# A nanobody interface on a bacterial phosphoesterase

The target was a bacterial phosphoesterase, or possibly one domain of it. Its site combined a patch of strands with neighbouring loops and helices. All structures and binding effects described here, however plausible, were predicted and not measured.

Target sequence: MKIGVMSDTHLAHVSDELKTIVEEVFRDTDLILHAGDIVSGRVLSYLESAGVIAVCGNMDYPDVSETLPLKRTLTAGDFKIGLTHGYGSPHGLAQRLRPAFGQIDCLIFGHSHQAMNRQEGSTLYFNPGTALGSVRGRGHSVGLLRLTDRIQGEIIELRSE

Starting nanobody: QVQLVETGGGSVQAGDSLTLSCAASERRIFRYVIGWYRQVPGKEREPVAALIPFEDKTNYADSVEGRFTISRDNAKNTMYLRMSSLKPEDTAVYYCAARLASRSSDEFDYWGQGTQVTVSS

Folding the sequences together gives this model.
Amino acid sequence: MKIGVMSDTHLAHVSDELKTIVEEVFRDTDLILHAGDIVSGRVLSYLESAGVIAVCGNMDYPDVSETLPLKRTLTAGDFKIGLTHGYGSPHGLAQRLRPAFGQIDCLIFGHSHQAMNRQEGSTLYFNPGTALGSVRGRGHSVGLLRLTDRIQGEIIELRSE
Amino acid sequence: QVQLVETGGGSVQAGDSLTLSCAASERRIFRYVIGWYRQVPGKEREPVAALIPFEDKTNYADSVEGRFTISRDNAKNTMYLRMSSLKPEDTAVYYCAARLASRSSDEFDYWGQGTQVTVSS
Repeated sequence: MKIGVMSDTHLAHVSDELKTIVEEVFRDTDLILHAGDIVSGRVLSYLESAGVIAVCGNMDYPDVSETLPLKRTLTAGDFKIGLTHGYGSPHGLAQRLRPAFGQIDCLIFGHSHQAMNRQEGSTLYFNPGTALGSVRGRGHSVGLLRLTDRIQGEIIELRSE
Repeated sequence: QVQLVETGGGSVQAGDSLTLSCAASERRIFRYVIGWYRQVPGKEREPVAALIPFEDKTNYADSVEGRFTISRDNAKNTMYLRMSSLKPEDTAVYYCAARLASRSSDEFDYWGQGTQVTVSS
């Protein structure tokens, strides 16, 4: 099983770049997850029609934050996956989020705009980074999870410029 | 473009059990909310049971709770409705239905052809 993961898209409108991620980069994925900060309800509507499962983030407009949960625990194959956006300082963010979940094999989060792919004990801590950013000089990335006898993460850089 | 095919309908006596099956053409049926509906002639279809994927959550109509169980076999792309303690008022055409779990709308996009269940007193 392959899971596409993105976060922090920060779009008022559906862009060609977002469509490329969903329809081409994640073409061969079985599921797509979004870790929040979608921003607008029209972008959420597009993602929902494409089968994207999401949580809300701190920058989401009310029409998004009122329709999406703050966190999810997902069962995918034999694995449990926690999905949340995050809050507060980037320092210790993953460890601050962990207690909100029971037993999980992977914790997916966003908020910091910093990619992470770190196995700690039995849990993979995974942040896909910022899929579409307005921050000058910061790279764009998404994630891929491969579920076999374990969960393996990969960060995919979208642009070198 | 999910195709759904119901099987397992038939005639039984009150108190009996019956299991309905719904085979799906989509290999990724785990991405869908799966529902069972029933319809008595001349009335609107009513919800019976739903399975919410990824959350291990099931919903039942009050009239069937404790008697009916919805389940899924992902390897076979097949859904089930196990009906126990059947009553004459359970007599209806039963439909399976599917919609993407990501959508906020409760409207189902894909429907099977239906299977008749008849419960004699």

Residues are numbered sequentially along each chain, not by an antibody scheme. Every replacement was in the binder, and each candidate was built on and compared with the best design so far, the incumbent.

## The footprint of the three loops

The first candidate combined Arg28Asn, Arg31Ser and Asp56Ala, and predicted affinity declined sharply. No reliable pose emerged. In CDR1, Arg28 had hydrogen-bonded to the backbone of target Thr29, while Arg31 made only marginal contact. In CDR2, Asp56 had bonded to target Thr75 and paired with Lys80, which alanine cannot do.

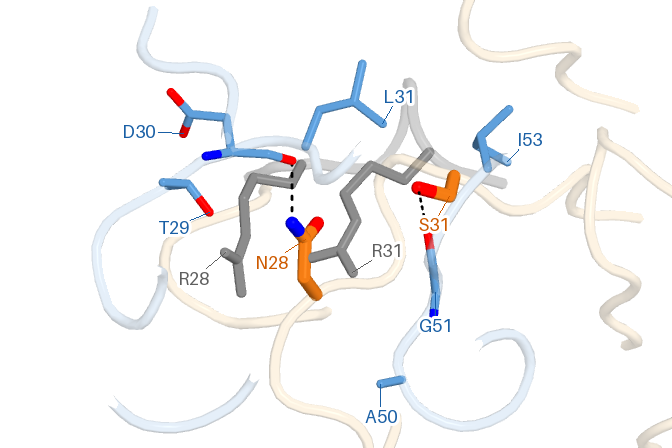
Arg31Ser and Arg28Asn near target Thr29, Asp30 and Leu31, with old side chains gray, new ones orange and target residues blue. Dashes in these pictures mark polar contacts in a single prediction; the description keeps to bonds found in a majority of the models.

Phe30Arg, Leu100Val and Arg103Leu left the modelled hold much looser, again without a dependable pose. Phe30 had rested against target Met1, and Leu100 of CDR3 against target Ser49 and Gly51; Arg103 only grazed the target. Adding charge to one nonpolar contact or shortening the other may have been costly.

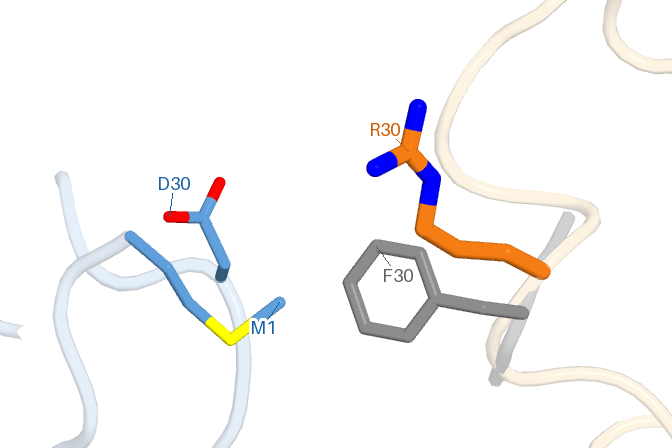
Phe30Arg near target Met1 and Asp30, laid onto the earlier pose.

The Phe30Ser, Glu55Arg and Ser102Tyr variant was dropped, with far poorer predicted binding. It could not be placed with confidence. Glu55 had formed a salt bridge with target Arg72, which arginine would be expected to repel. Ser102 had bonded to the backbone of target Glu48, close to Gly51, where a ring might not fit.

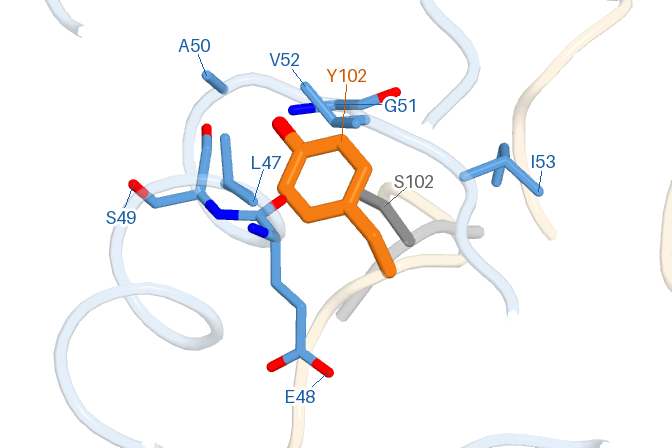
Ser102Tyr beside target Glu48, Gly51 and Val52, laid onto the earlier pose.

With Phe30Trp, Ala101Glu and Ser102Ala, the binder was computed to engage far less strongly. Its position was likewise uncertain. Ala102 lacked the hydrogen-bonding hydroxyl, and Glu101 put a charge where alanine had brushed target Ile53, but neither effect was isolated.

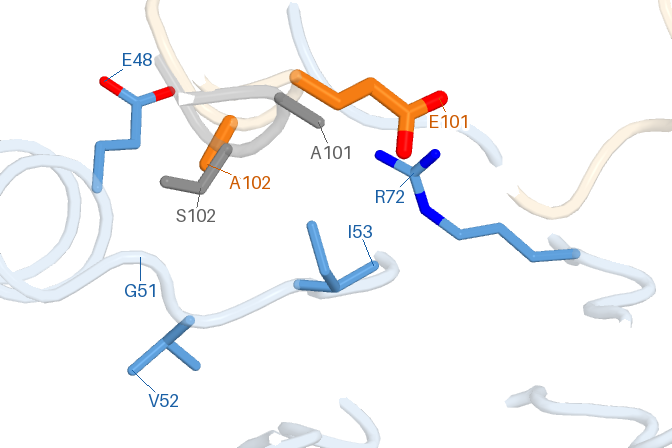
Ser102Ala and Ala101Glu near target Glu48, Ile53 and Arg72.

## CDR3 and the helix bearing target Glu48

Val33Thr, Pro53Val and Ser104Arg were introduced together, and predicted binding improved. Ser104 had only skimmed target Glu48, whereas the long, cationic arginine formed a salt bridge with it and reached Thr67. This was a plausible source of the gain, since Thr33 made no lasting contact and Val53 merely brushed target Thr75. Binder Arg31 also met target Ile32, although binder Asp56 lost its polar bonds. All three replacements entered the incumbent.

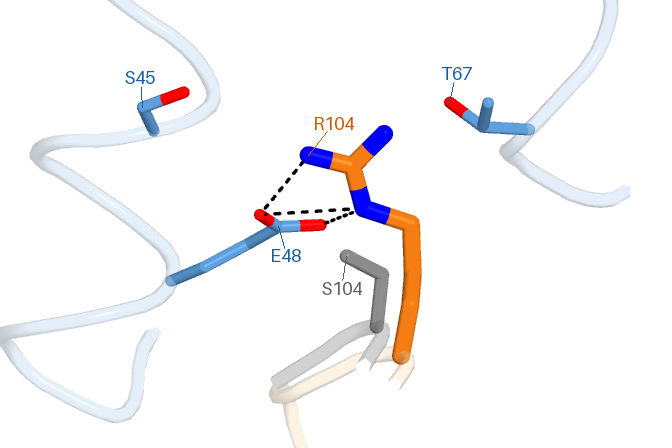
Ser104Arg with target Ser45, Glu48 and Thr67.

For Arg28Glu, Val53Thr and Leu100Gln, predicted affinity fell steeply. Glu28 lost arginine's contact with target Asp30, perhaps through repulsion, and Thr53 stood clear of the target. Polar Gln100 only grazed the surface leucine had covered, and binder Arg31 lost its hydrogen bond to the target Thr29 backbone.

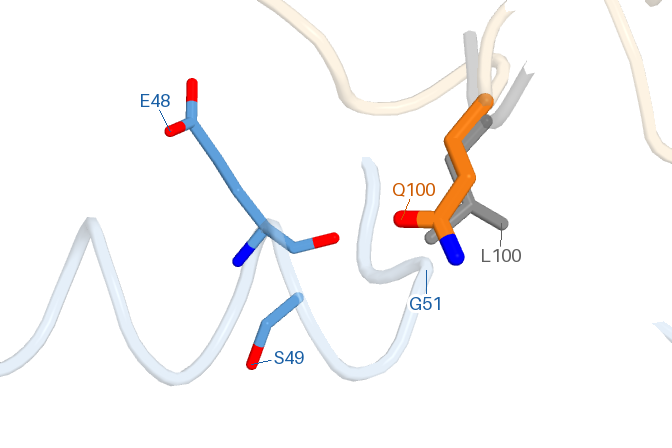
Leu100Gln near target Glu48, Ser49 and Gly51.

## CDR1 beside target Met1 and Asp30

Phe30Met, Ile52Thr and Glu107Asp left the computed hold about as it was. Methionine kept the contact with target Met1 and added Ala76, while binder Asp56 slipped off target Thr75. Positions 52 and 107 had no persistent contact before or after. The incumbent stood.

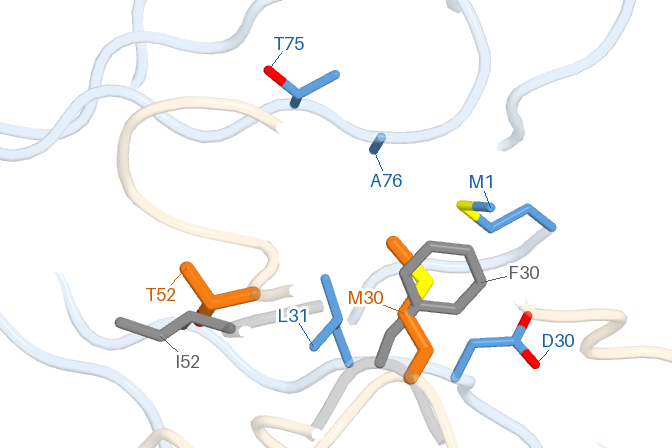
Phe30Met and Ile52Thr, with target Met1, Leu31 and Ala76.

The Phe30Leu variant was kept, being predicted to bind better. Leucine lay against target Met1 as phenylalanine had, and binder Arg31 lost touch with target Ile32, so the contacts did not explain the gain. The single replacement did suggest that an aromatic ring was unnecessary here.

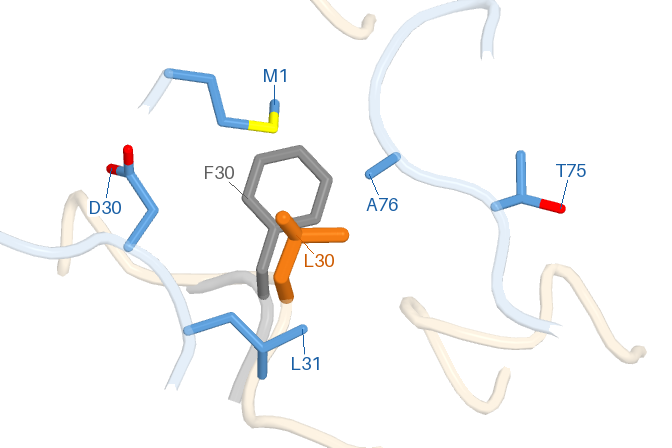
Phe30Leu beside target Met1, Leu31 and Ala76.

The candidate with Arg31Asn, Asp56Asn and Arg103Glu engaged less strongly in the model. Arg31 had bonded to the backbone of target Thr29 and Asp30 and lain along Leu31; the shorter asparagine met only Gly51. Asn56 still touched target Thr75, and Glu103 remained peripheral. New polar contacts from binder Arg27 and Arg28 apparently did not compensate.

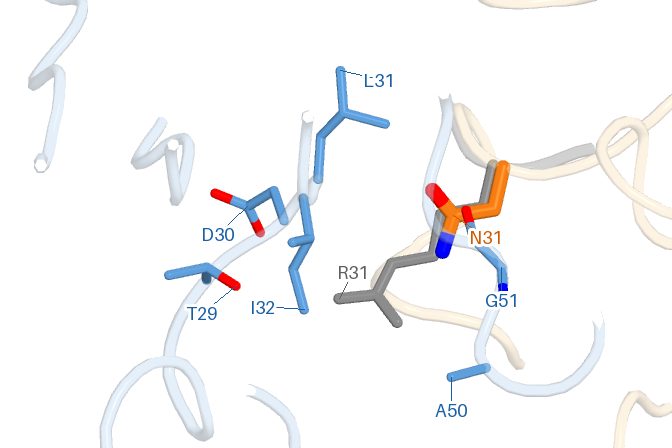
Arg31Asn among target Thr29, Asp30, Leu31 and Gly51.

Leu30Tyr, Arg31Gly and Asp56Ser brought a large decline in predicted binding. Tyrosine added a hydrogen bond to the target Thr75 backbone, but glycine gave up arginine's bonds and Ser56 scarcely reached the target. The pose shifted, breaking the links from binder Glu55 to target Arg72 and from binder Ser102 to target Glu48.

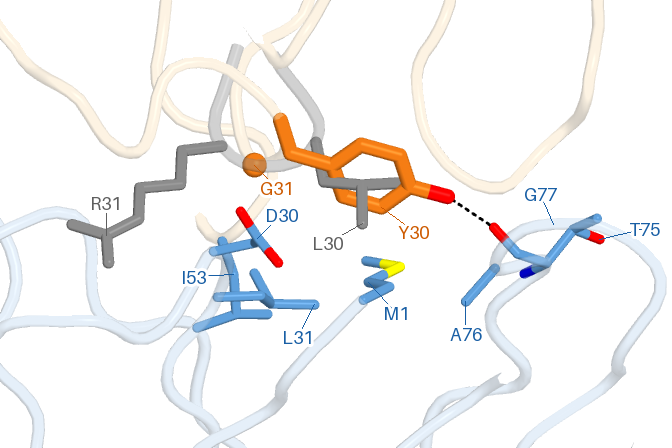
Leu30Tyr and Arg31Gly near target Met1, Leu31 and Thr75.

With Arg28Ser, Asp56Glu and Arg103Lys, predicted affinity hardly departed from the incumbent's, which was retained. Ser28 still met target Asp30 but lost a bond to the target Arg27 backbone. The binder's own Arg27 paired with that aspartate, possibly compensating. Glu56 stayed against target Thr75, and Lys103 remained marginal.

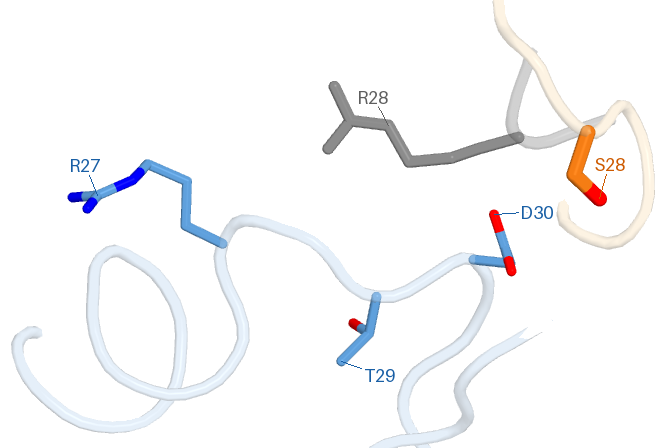
Arg28Ser beside target Arg27, Thr29 and Asp30.

## CDR2 and the strand bearing target Thr75

Phe54Ile, Leu100Tyr and Arg104Trp greatly loosened the predicted hold. Ile54 preserved the backbone hydrogen bond with target Thr75 and the contact with Leu74, and Tyr100 still met target Gly51. The clearest loss was at 104, where uncharged tryptophan gave up the salt bridge to target Glu48 and hardly reached Thr67.

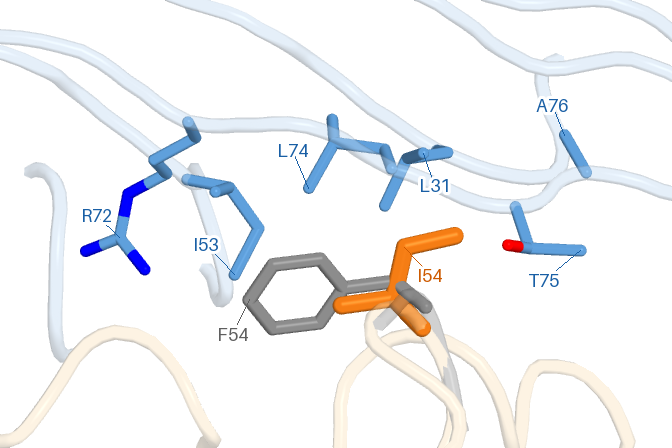
Phe54Ile near target Leu31, Leu74 and Thr75.

The Leu30Met, Phe54Ala and Arg103Ser variant became the incumbent, with stronger computed binding. Met30 extended from target Met1 to Leu31 and Ala76, and binder Arg31 gained a hydrogen bond to target Thr29. Ala54 shed the ring's contacts with target Ile53, Arg72 and Leu74 yet kept the backbone bond to Thr75, suggesting that the ring was dispensable. Ser103 lay free of the target. No one replacement could be credited, particularly as Met30 had appeared earlier without a gain.

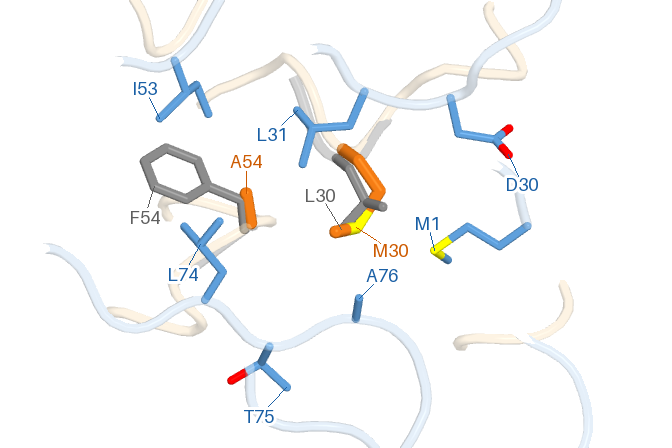
Leu30Met and Phe54Ala with target Met1, Leu31, Thr75 and Ala76.

Carrying Ala54Asn, Glu55Asp and Leu100Tyr, the binder was predicted to engage much less strongly. Asn54 touched target Leu31 but lost the backbone bond to Thr75. Asp55, a methylene shorter than glutamate, bonded to target Thr75 instead of pairing with Arg72. Tyr100 added a bond to the target Ser49 backbone, evidently not enough to offset the other changes.

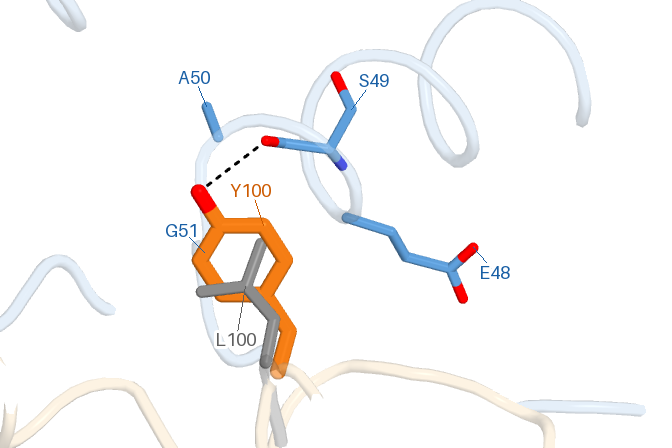
Leu100Tyr against target Ser49, Ala50 and Gly51.

## The flanks of the site

Arg27Leu, Arg28Ser and Met30Phe were made together, and predicted binding declined. Phe30 touched the same target residues as methionine, but neither Leu27 nor Ser28 stayed in contact with target Asp30. Ser28 had been tolerated while binder Arg27 remained, so this acidic loop may have needed a cationic partner at one of the two positions.

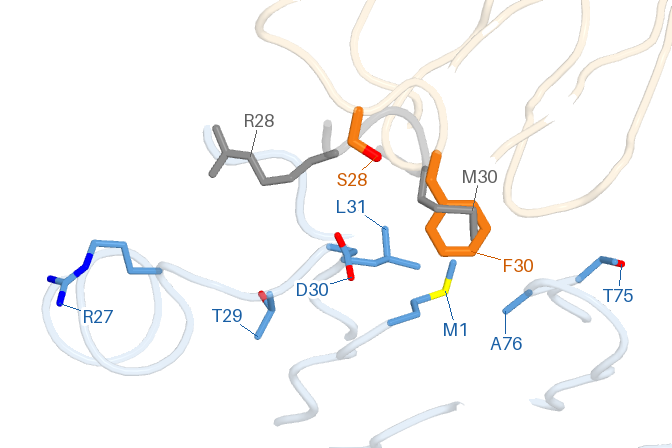
Met30Phe and Arg28Ser near target Met1, Asp30 and Leu31.

Arg104Glu alone lowered the predicted affinity. Arginine had paired with target Glu48, hydrogen-bonded to Ser45 and leaned on Thr67. Glutamate instead set a negative charge beside Glu48, and several CDR1 contacts also lapsed. This was the most direct evidence that charge complementarity mattered here.

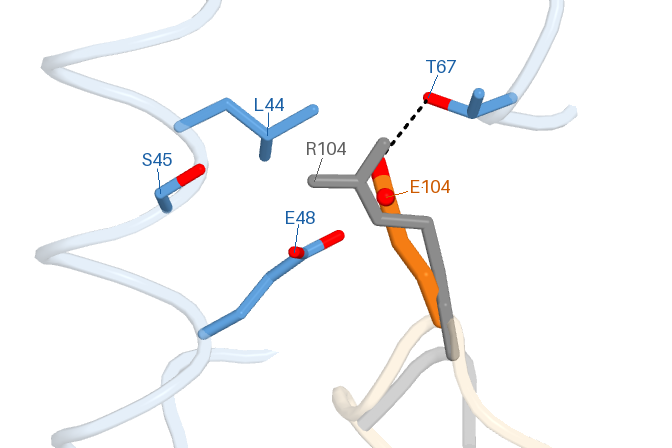
Arg104Glu among target Ser45, Glu48 and Thr67.

Arg27Lys, Arg31Glu and Arg104Tyr left the modelled hold far weaker, with no trustworthy pose. Lys27 conserved a peripheral charge. Glu31, however, could not donate arginine's hydrogen bonds to the backbone of target Thr29 and Asp30, and Tyr104 could not form a salt bridge with target Glu48. Both flanks were probably compromised.

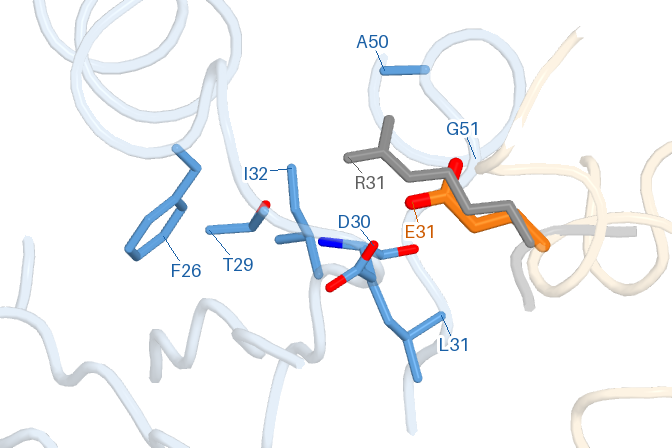
Arg31Glu near target Thr29, Asp30 and Ile32, laid onto the earlier pose.

The Asp56Leu variant gave neither gain nor loss in predicted binding and was not adopted. Leucine lay against target Thr75 as aspartate had, while binder Met30 drifted from target Met1. The charge at 56 therefore seemed unnecessary in this background.

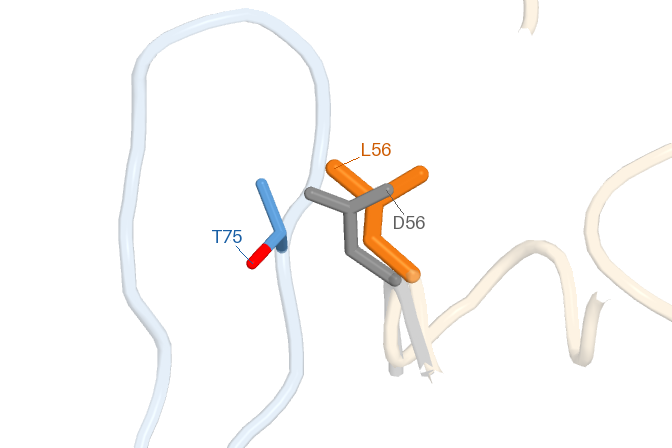
Asp56Leu beside target Thr75.

## The assembled interface

The best design carried Phe30Met, Val33Thr, Pro53Val, Phe54Ala, Arg103Ser and Ser104Arg. It was predicted to bind far better than the starting nanobody, through a confidently modelled interface.

Final sequence: QVQLVETGGGSVQAGDSLTLSCAASERRIMRYTIGWYRQVPGKEREPVAALIVAEDKTNYADSVEGRFTISRDNAKNTMYLRMSSLKPEDTAVYYCAARLASSRSDEFDYWGQGTQVTVSS

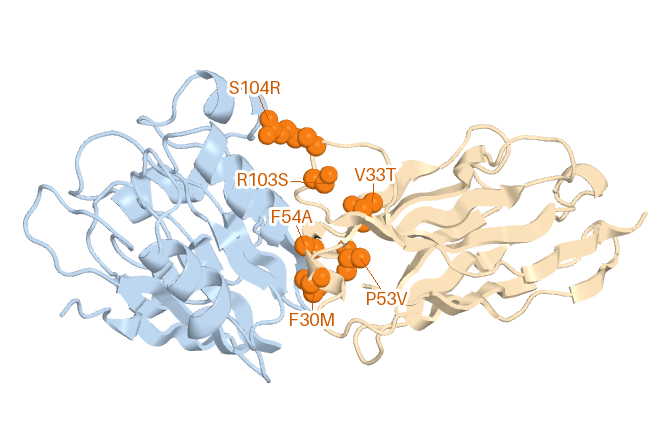
The final complex, with the target pale blue, the binder pale orange and side chains that differ from the start as orange spheres.

The predictions favored an arginine on each flank: binder Arg31 bonding to the target loop at Thr29 and Asp30, and binder Arg104 pairing with target Glu48. Between them, they favored methionine or leucine at binder position 30, against target Met1. In CDR2, they favored a backbone bond from position 54 to target Thr75, for which alanine sufficed, and a glutamate at 55 long enough to reach target Arg72. In CDR3, they favored Leu100 over target Ser49 and Gly51, and a small hydrogen-bond donor, Ser102, at the target Glu48 backbone. Binder positions 56 and 103 appeared more permissive.

The predictions disfavored an acid at binder position 104, removal of both arginines at 27 and 28, and replacement of Arg31, Glu55, Leu100 or Ser102. Only the first of these was tested in isolation; the others were inferred from candidates with several replacements.